Mutations in a minibinder modelled against actinobacterial integration host factor

The target was an integration host factor of the actinobacterial type, a DNA-binding protein, from the Terrabacteria group. The sequence used may represent one domain of it.

Target sequence: MPAPTMTPEQRQAALDKAREVRSKRSELTKKIQMDVKKPVDVLKHVDDPIVGRMKVKTFINAVPGYGKVKAEKLMDELGIQESRRLQGLGSRQMEGLKNALK

The starting design was a minibinder of 77 residues: MARRRWRRVRSRRDLKDFFYVMAVLEVLRRKVERSKRRRSRRMRRIRRTIEEMLRYVRRGYVNPAAPDEVVDLSDEL

The two are predicted to dock like this:
Amino acid sequence: MPAPTMTPEQRQAALDKAREVRSKRSELTKKIQMDVKKPVDVLKHVDDPIVGRMKVKTFINAVPGYGKVKAEKLMDELGIQESRRLQGLGSRQMEGLKNALK
Amino acid sequence: MARRRWRRVRSRRDLKDFFYVMAVLEVLRRKVERSKRRRSRRMRRIRRTIEEMLRYVRRGYVNPAAPDEVVDLSDEL
């Protein structure tokens, strides 16, 4: 059985959506990096897929002062797996993350 | 990804995910092929992941995790 065939319109719609998700996520991380949005305030919105589907590692690396080594250390201390997304954090992990990023 | 199951496209929502993942993977594959660092360990890993996902998608399969994975791959490139 051949796979479903994508029309040019379906292809363009898919690419437009991918661009939108990337753009919104980039805008969010830039606001965190520029200290326009506080990390703990962003964490209040994990029910928003733009936030909740972001990897924890990516989120921490956007925080001023958190480079690769420091982000990895924090995740290890909190028992957060490298592949974990913000929406997948347990309550203890989320509380620990909020406390570290105050 | 290894914990998630690829399955045959069945629903209208599956079709939306299928087209999204397919379209993005084709763009990402071209970006990897044109990268000056395409032979690096990191780019080879990314290429393998893209090719693995394409093998399933081209056969008419979807994976609930795939839409998020292609966004992550796009961010790595």

The site ran from the target's N-terminal loop (Pro4, Thr5, Met6) along a helical stretch from Gln10 to Arg25, and took in Arg53, Lys55 and Arg85 further along the chain. Helix 1 of the binder covered the largely nonpolar N-terminal end, while helix 3 faced the more basic end. All structures and binding effects described here were inferred by computation, not observed in experiments.

Each design was made from the best one so far, called the reference, and compared with it. Mutations always refer to the binder.

1. The F19Y variant showed greatly reduced predicted binding to the target. In the starting design, Phe19 of binder helix 1 lay against target Pro4, Thr5, Met6 and Gln10. Tyrosine keeps the ring and adds a hydroxyl, which may have lacked room or a hydrogen-bond partner there. The variant could not be placed reliably on the target, so this remained an inference from the old contacts.

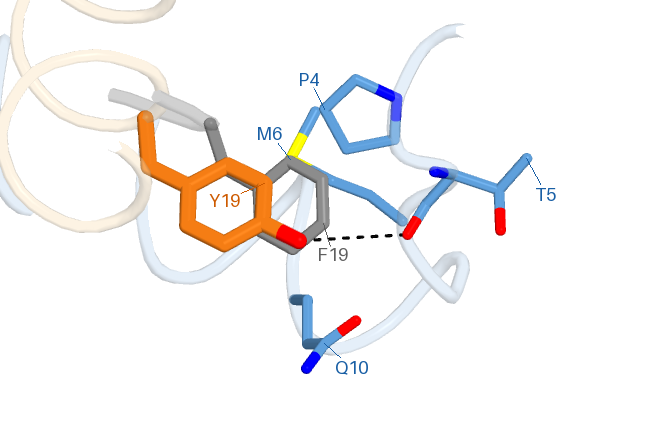
F19Y beside target Pro4, Thr5, Met6 and Gln10, with the old side chain in gray, the new one in orange and target residues in blue. Each close-up shows one of several predicted models, with close polar atoms joined by dashes; the text goes by what most predictions agree on, which may be fewer bonds.

2. With D72I, the binder was predicted to bind the target far less readily. Asp72, in binder helix 3, had formed salt bridges with target Lys55 and Arg85. Isoleucine offers these positive groups neither a countercharge nor a hydrogen bond, a likely cost, although no dependable model of the new complex emerged.

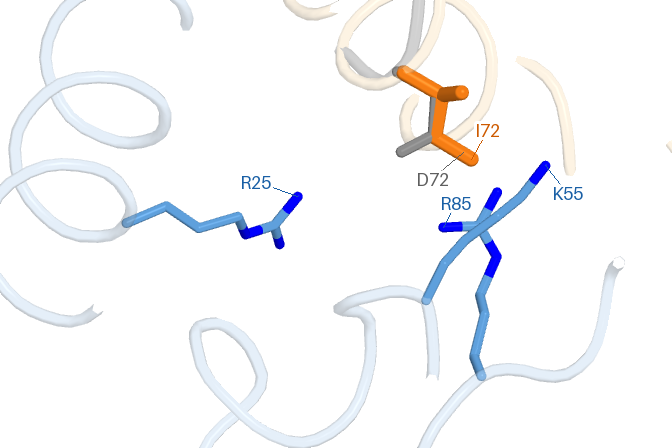
D72I laid onto the earlier design's pose, with target Arg25, Lys55 and Arg85.

3. Judged against the reference, F18Q conferred diminished binding in the prediction. Phe18 of binder helix 1 had rested on target Pro4. Aromatic rings pair well with proline, and a flexible, polar glutamine was probably a poorer cover for it. The variant's position on the target was uncertain.

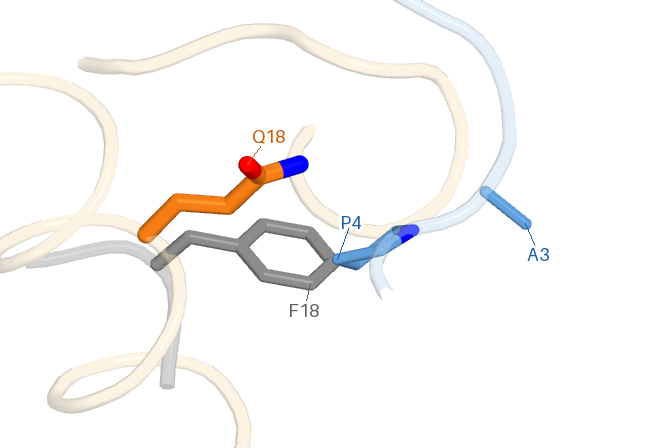
F18Q with target Ala3 and Pro4.

4. The D72E variant showed a large drop in computed binding, and its bound arrangement was unresolved. Glutamate keeps the charge of binder Asp72 but carries it one methylene further out. Negative charge alone was therefore not enough, and the salt bridges to target Lys55 and Arg85 may have depended on the shorter reach of aspartate.

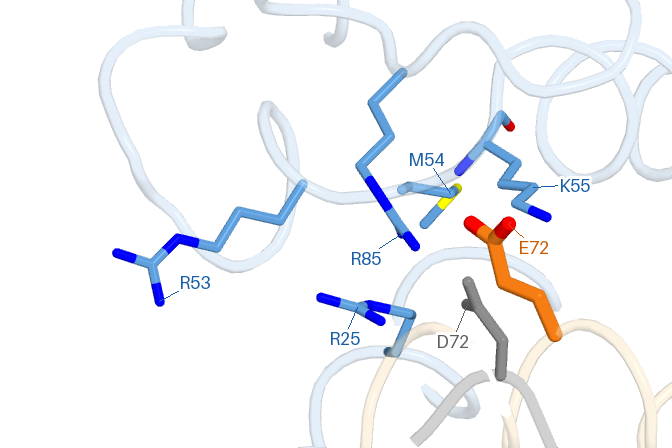
D72E superimposed on the earlier design's pose, with target Arg25, Arg53, Met54, Lys55 and Arg85.

5. Carrying A23E, the binder was expected to bind much less readily. Ala23 of binder helix 1 had sat against target Met6 and Leu15. Glutamate would bring both bulk and charge between these nonpolar side chains, and either could have been harmful. With no trustworthy model of the complex, the two effects could not be separated.

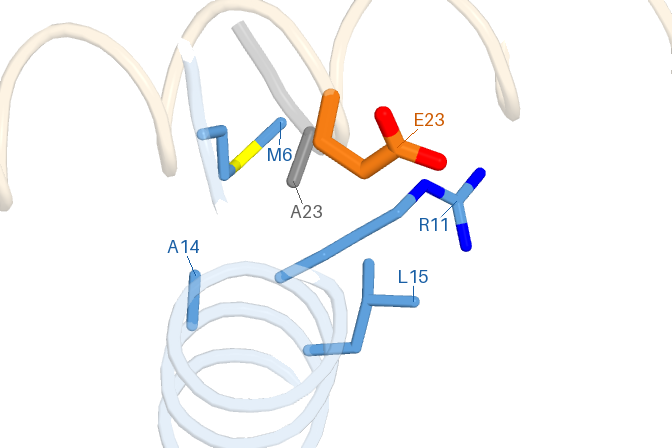
A23E laid onto the earlier design's pose, with target Met6, Arg11, Ala14 and Leu15.

6. Relative to the reference, D72Y weakened predicted binding. The loss was plain, though smaller than with isoleucine or glutamate. A tyrosine ring can lie against lysine or arginine, but it cannot reproduce the salt bridges from binder Asp72 to target Lys55 and Arg85. This variant also lacked a reliable placement, leaving the milder penalty unexplained.

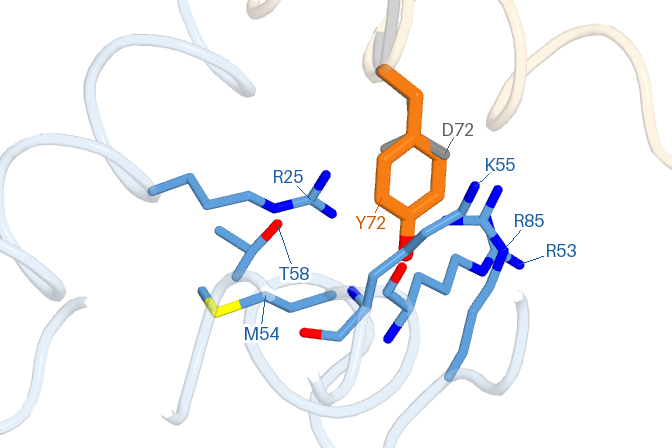
D72Y set onto the earlier design's pose, with target Arg25, Arg53, Met54, Lys55, Thr58 and Arg85.

7. The S74L variant showed greatly improved predicted binding. Ser74, in binder helix 3, had touched target Arg22 and hydrogen-bonded to it. Leu74 kept the contact, with a hydrogen bond now made through the backbone, and its larger nonpolar surface plausibly suited the aliphatic stem of the arginine. Elsewhere, binder Asp72 gained a salt bridge to target Arg25, and binder Lys31 no longer lay near the like charge of Arg22. The benefit may thus have been spread over the surrounding interface. S74L was carried forward, and this design became the reference.

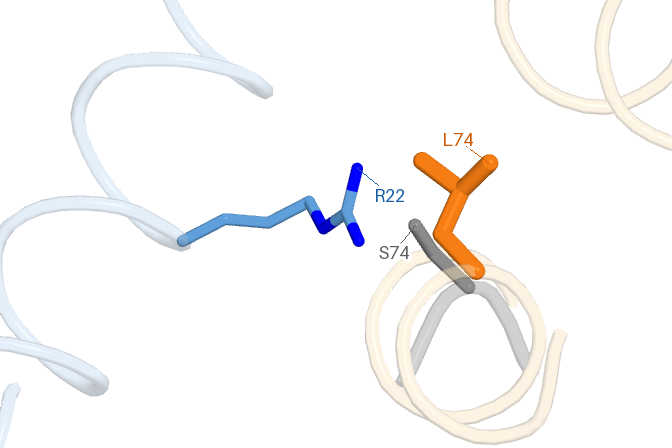
S74L with target Arg22.

8. With L74F, the binder bound the target less readily in the model. Phe74 still lay against target Arg22 and also reached Arg19, but the backbone hydrogen bond to Arg22 was gone. The rigid ring may have shifted the end of binder helix 3, at a cost that the extra contact did not repay. Leucine was retained.

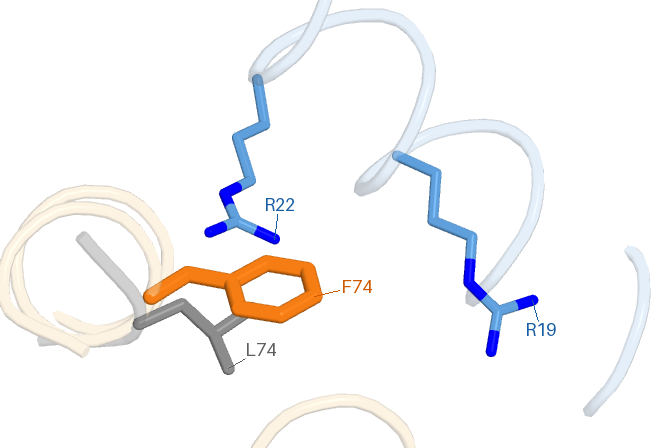
L74F with target Arg19 and Arg22.

9. Judged against the reference, V9M conferred diminished computed binding. Val9, in a binder loop, had touched target Pro4, and Met9 did the same. The longer, more flexible side chain found no new partner, and the salt bridge from binder Asp72 to target Arg25 was lost elsewhere. The local contacts did not explain the decline.

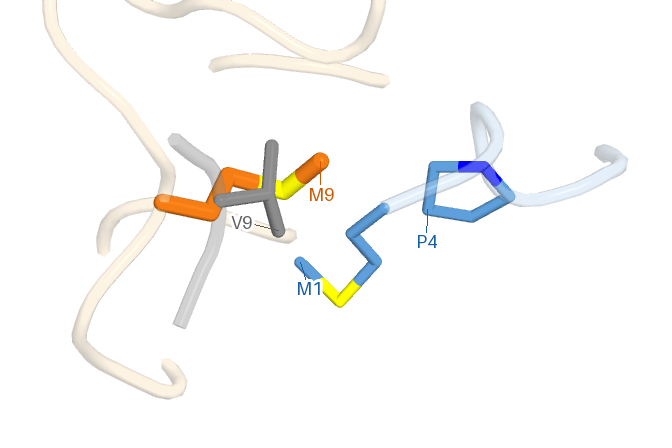
V9M with target Met1 and Pro4.

10. The M22Y variant showed essentially unchanged predicted binding. Met22 of binder helix 1 had nestled against target Met6, whereas Tyr22 only grazed it. Binder Ala23 meanwhile gained contact with target Arg11. Either the changes offset each other or close contact at position 22 mattered little. The mutation was not kept.

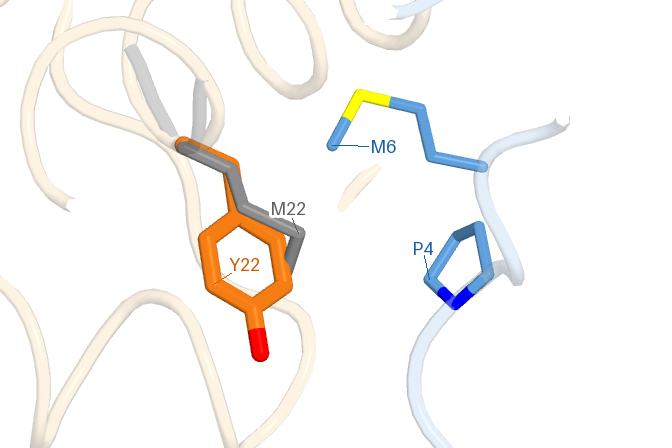
M22Y with target Pro4 and Met6.

11. Bearing R30K, the binder was predicted to bind about as before. Arg30 of binder helix 1 had been close to target Arg11, a pairing of like charges, and Lys30 remained close to it. Swapping one positive side chain for another presumably left any repulsion in place. The reference stood.

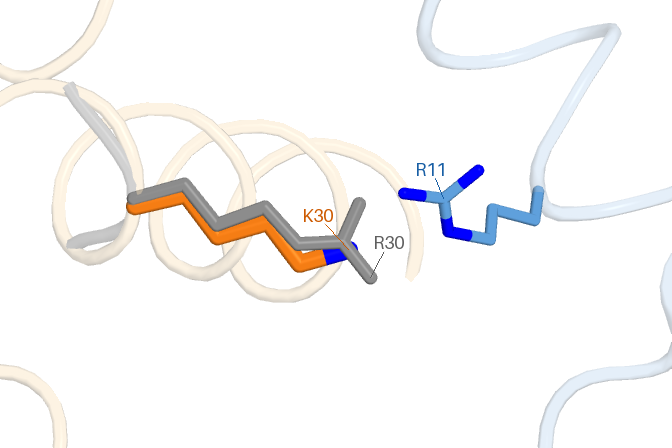
R30K with target Arg11.

12. Compared with the reference, D68Y sharply diminished modelled binding. Asp68, in binder helix 3, had lain against target Arg53 and Arg85. Tyr68 kept Arg53, left Arg85, and spread over Val21, Arg25 and Pro49. Binder Arg5 also came close to the like charge of target Arg53, and binder Val9 lost touch with target Pro4. Despite its wider footprint, the ring removed a negative charge from a basic patch and seemed to disturb the fit elsewhere.

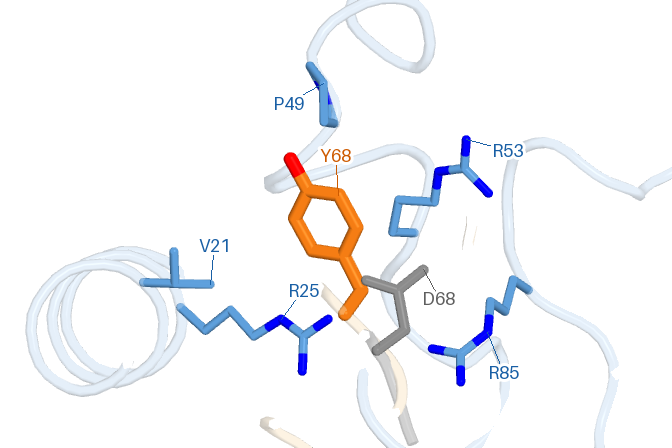
D68Y with target Val21, Arg25, Pro49, Arg53 and Arg85.

13. The D72Q variant showed much weaker predicted binding. In the reference, binder Asp72 formed salt bridges with target Arg25, Lys55 and Arg85. Gln72 made only neutral hydrogen bonds, to Lys55 and Arg85, and a new salt bridge from binder Asp68 to target Arg53 did not make up the difference. Together with the isoleucine, glutamate and tyrosine variants, this suggested that the position needed both the charge and the short length of aspartate.

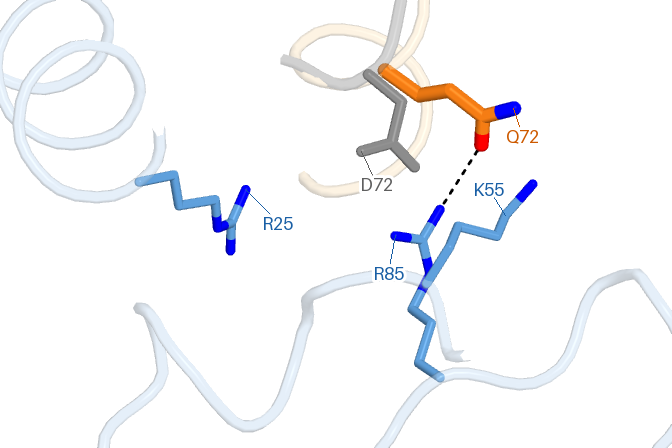
D72Q with target Arg25, Lys55 and Arg85.

14. With F19L, the binder was computed to bind far less readily. Leu19 held on to target Met6 and Gln10 but lost the contacts that Phe19 had made with Pro4 and Thr5. Binder Ala23 picked up target Arg11, which did not rescue the design. Since tyrosine had also fared badly, the target's N-terminal loop appeared to favor a broad ring with no polar tip.

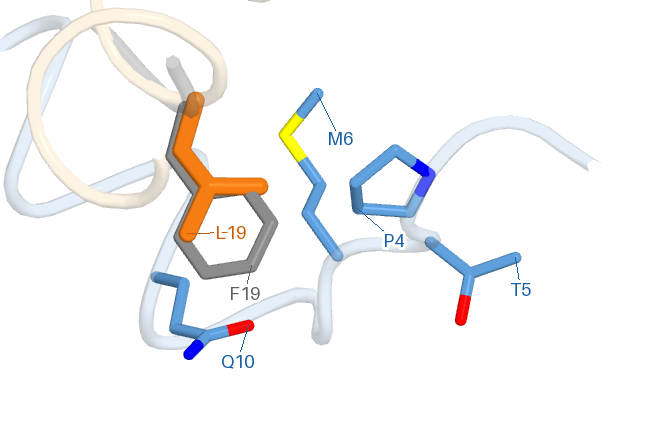
F19L with target Pro4, Thr5, Met6 and Gln10.

15. Judged against the reference, G60A conferred no clear change in predicted binding. Gly60, in a binder loop, had only brushed target Ala3 and Pro4, and the added methyl group settled against Ala3. Elsewhere, binder Val9 parted from target Pro4, and binder Asp72 lost its salt bridge to target Arg25. These losses were either minor or balanced by the new contact. Glycine stayed.

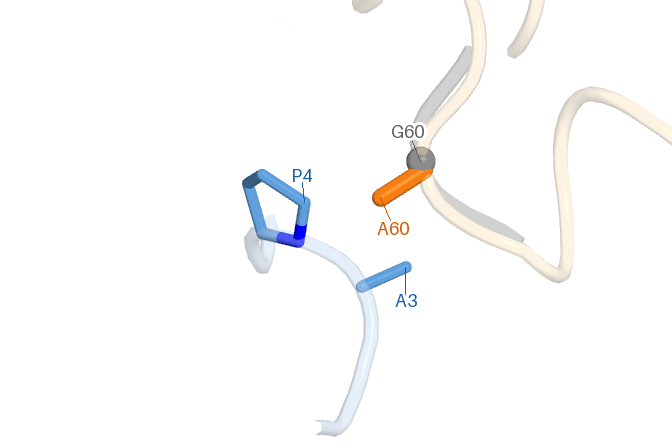
G60A with target Ala3 and Pro4.

16. The A23L variant showed greatly reduced binding in the prediction, and no convincing bound structure was obtained. Leucine should have been chemically compatible with target Met6 and Leu15, which binder Ala23 had touched. Because both leucine and glutamate were so costly, lack of space was the simplest shared explanation. Helix 1 probably approached the target too closely here for a large side chain.

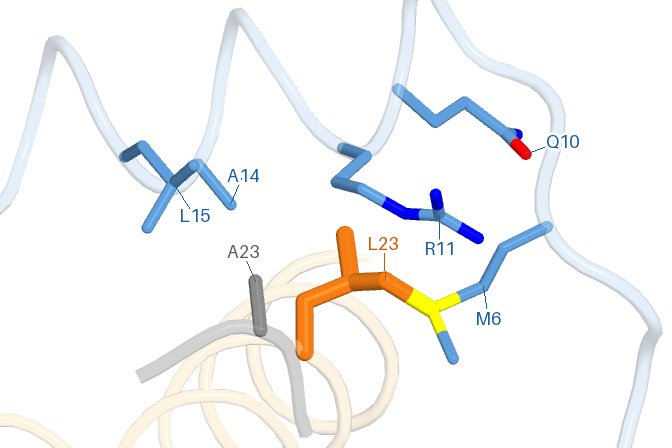
A23L with target Met6, Gln10, Arg11, Ala14 and Leu15.

17. Carrying E69K, the binder was expected to bind much as before. Glu69, in binder helix 3, had formed a salt bridge with target Arg85, while Lys69 made only glancing contact with it. Binder Asp68 took up a salt bridge to Arg85, which may have cushioned the charge reversal. The link from binder Asp72 to target Arg25 was again lost without an evident net penalty, suggesting that it was not essential. The mutation was not adopted.

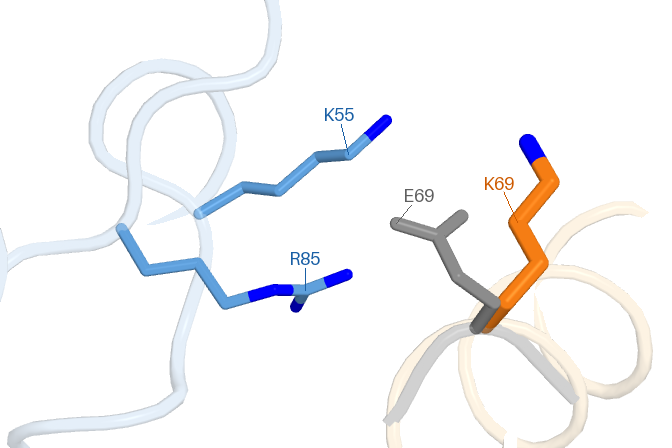
E69K with target Lys55 and Arg85.

18. Judged against the reference, V71I conferred improved predicted binding. Val71 of binder helix 3 had touched target Arg22 in the reference, whereas Ile71 reached Ala18, Val21, Arg22 and Arg25. Isoleucine keeps the branching of valine and adds one carbon, which probably filled out the nonpolar surface formed by the alanine, the valine and the arginine stems. V71I was carried forward.

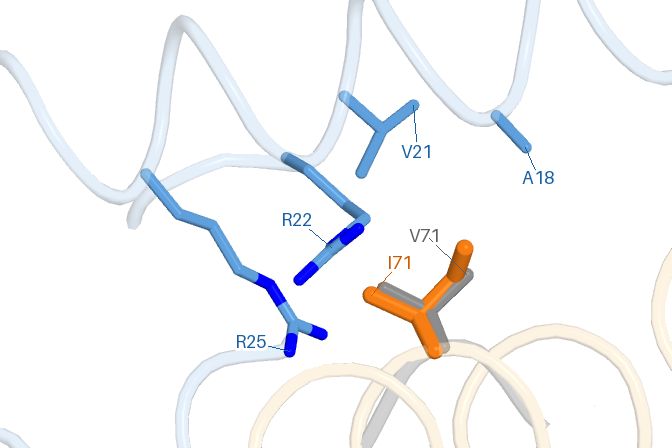
V71I with target Ala18, Val21, Arg22 and Arg25.

The best design overall carried V71I/S74L. Its predicted binding was far better than that of the starting design, and its interface was modelled with confidence.

Final sequence: MARRRWRRVRSRRDLKDFFYVMAVLEVLRRKVERSKRRRSRRMRRIRRTIEEMLRYVRRGYVNPAAPDEVIDLLDEL

Its model also contained salt bridges absent at the start, from binder Glu26 to target Arg11, Asp68 to Arg53, Asp72 to Arg25, and Asp75 to Arg22 and Arg25. Glu26 and Asp75 were never mutated, so their contributions were untested.

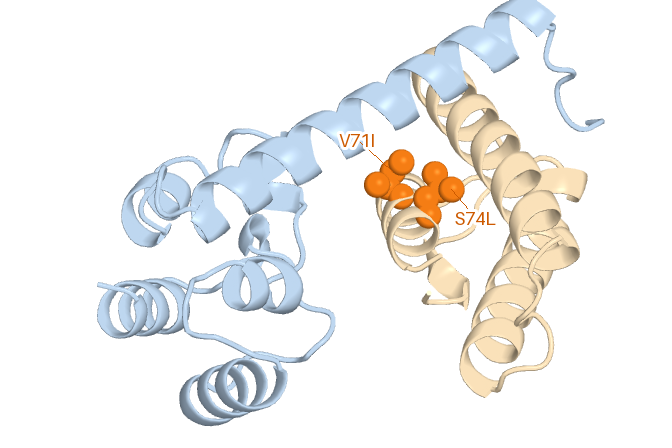
The whole final complex, with the target in pale blue, the binder in pale orange and the side chains that differ from the start as orange spheres.

At the target's N-terminal end, the predictions favored a close nonpolar fit. This meant phenylalanine at binder position 19 across target Pro4, Thr5, Met6 and Gln10, Phe18 and the compact Val9 beside Pro4, and a small alanine at position 23 against Met6 and Leu15. Along the target helix, they favored medium-sized aliphatic side chains, with binder Ile71 spanning Ala18 to Arg25 and Leu74 against Arg22, its backbone hydrogen bond intact. At the basic patch of target Arg25, Arg53, Lys55 and Arg85, they favored short acidic residues, above all binder Asp72, supported by Asp68. Binder positions 22, 30, 60 and 69 tolerated the one substitution tried at each. The changes to avoid, by these predictions, were bulk at position 23, aromatic rings at 68 or 74, a longer side chain at 9, a polar one at 18, and replacement of Phe19 or Asp72, even by a close chemical relative.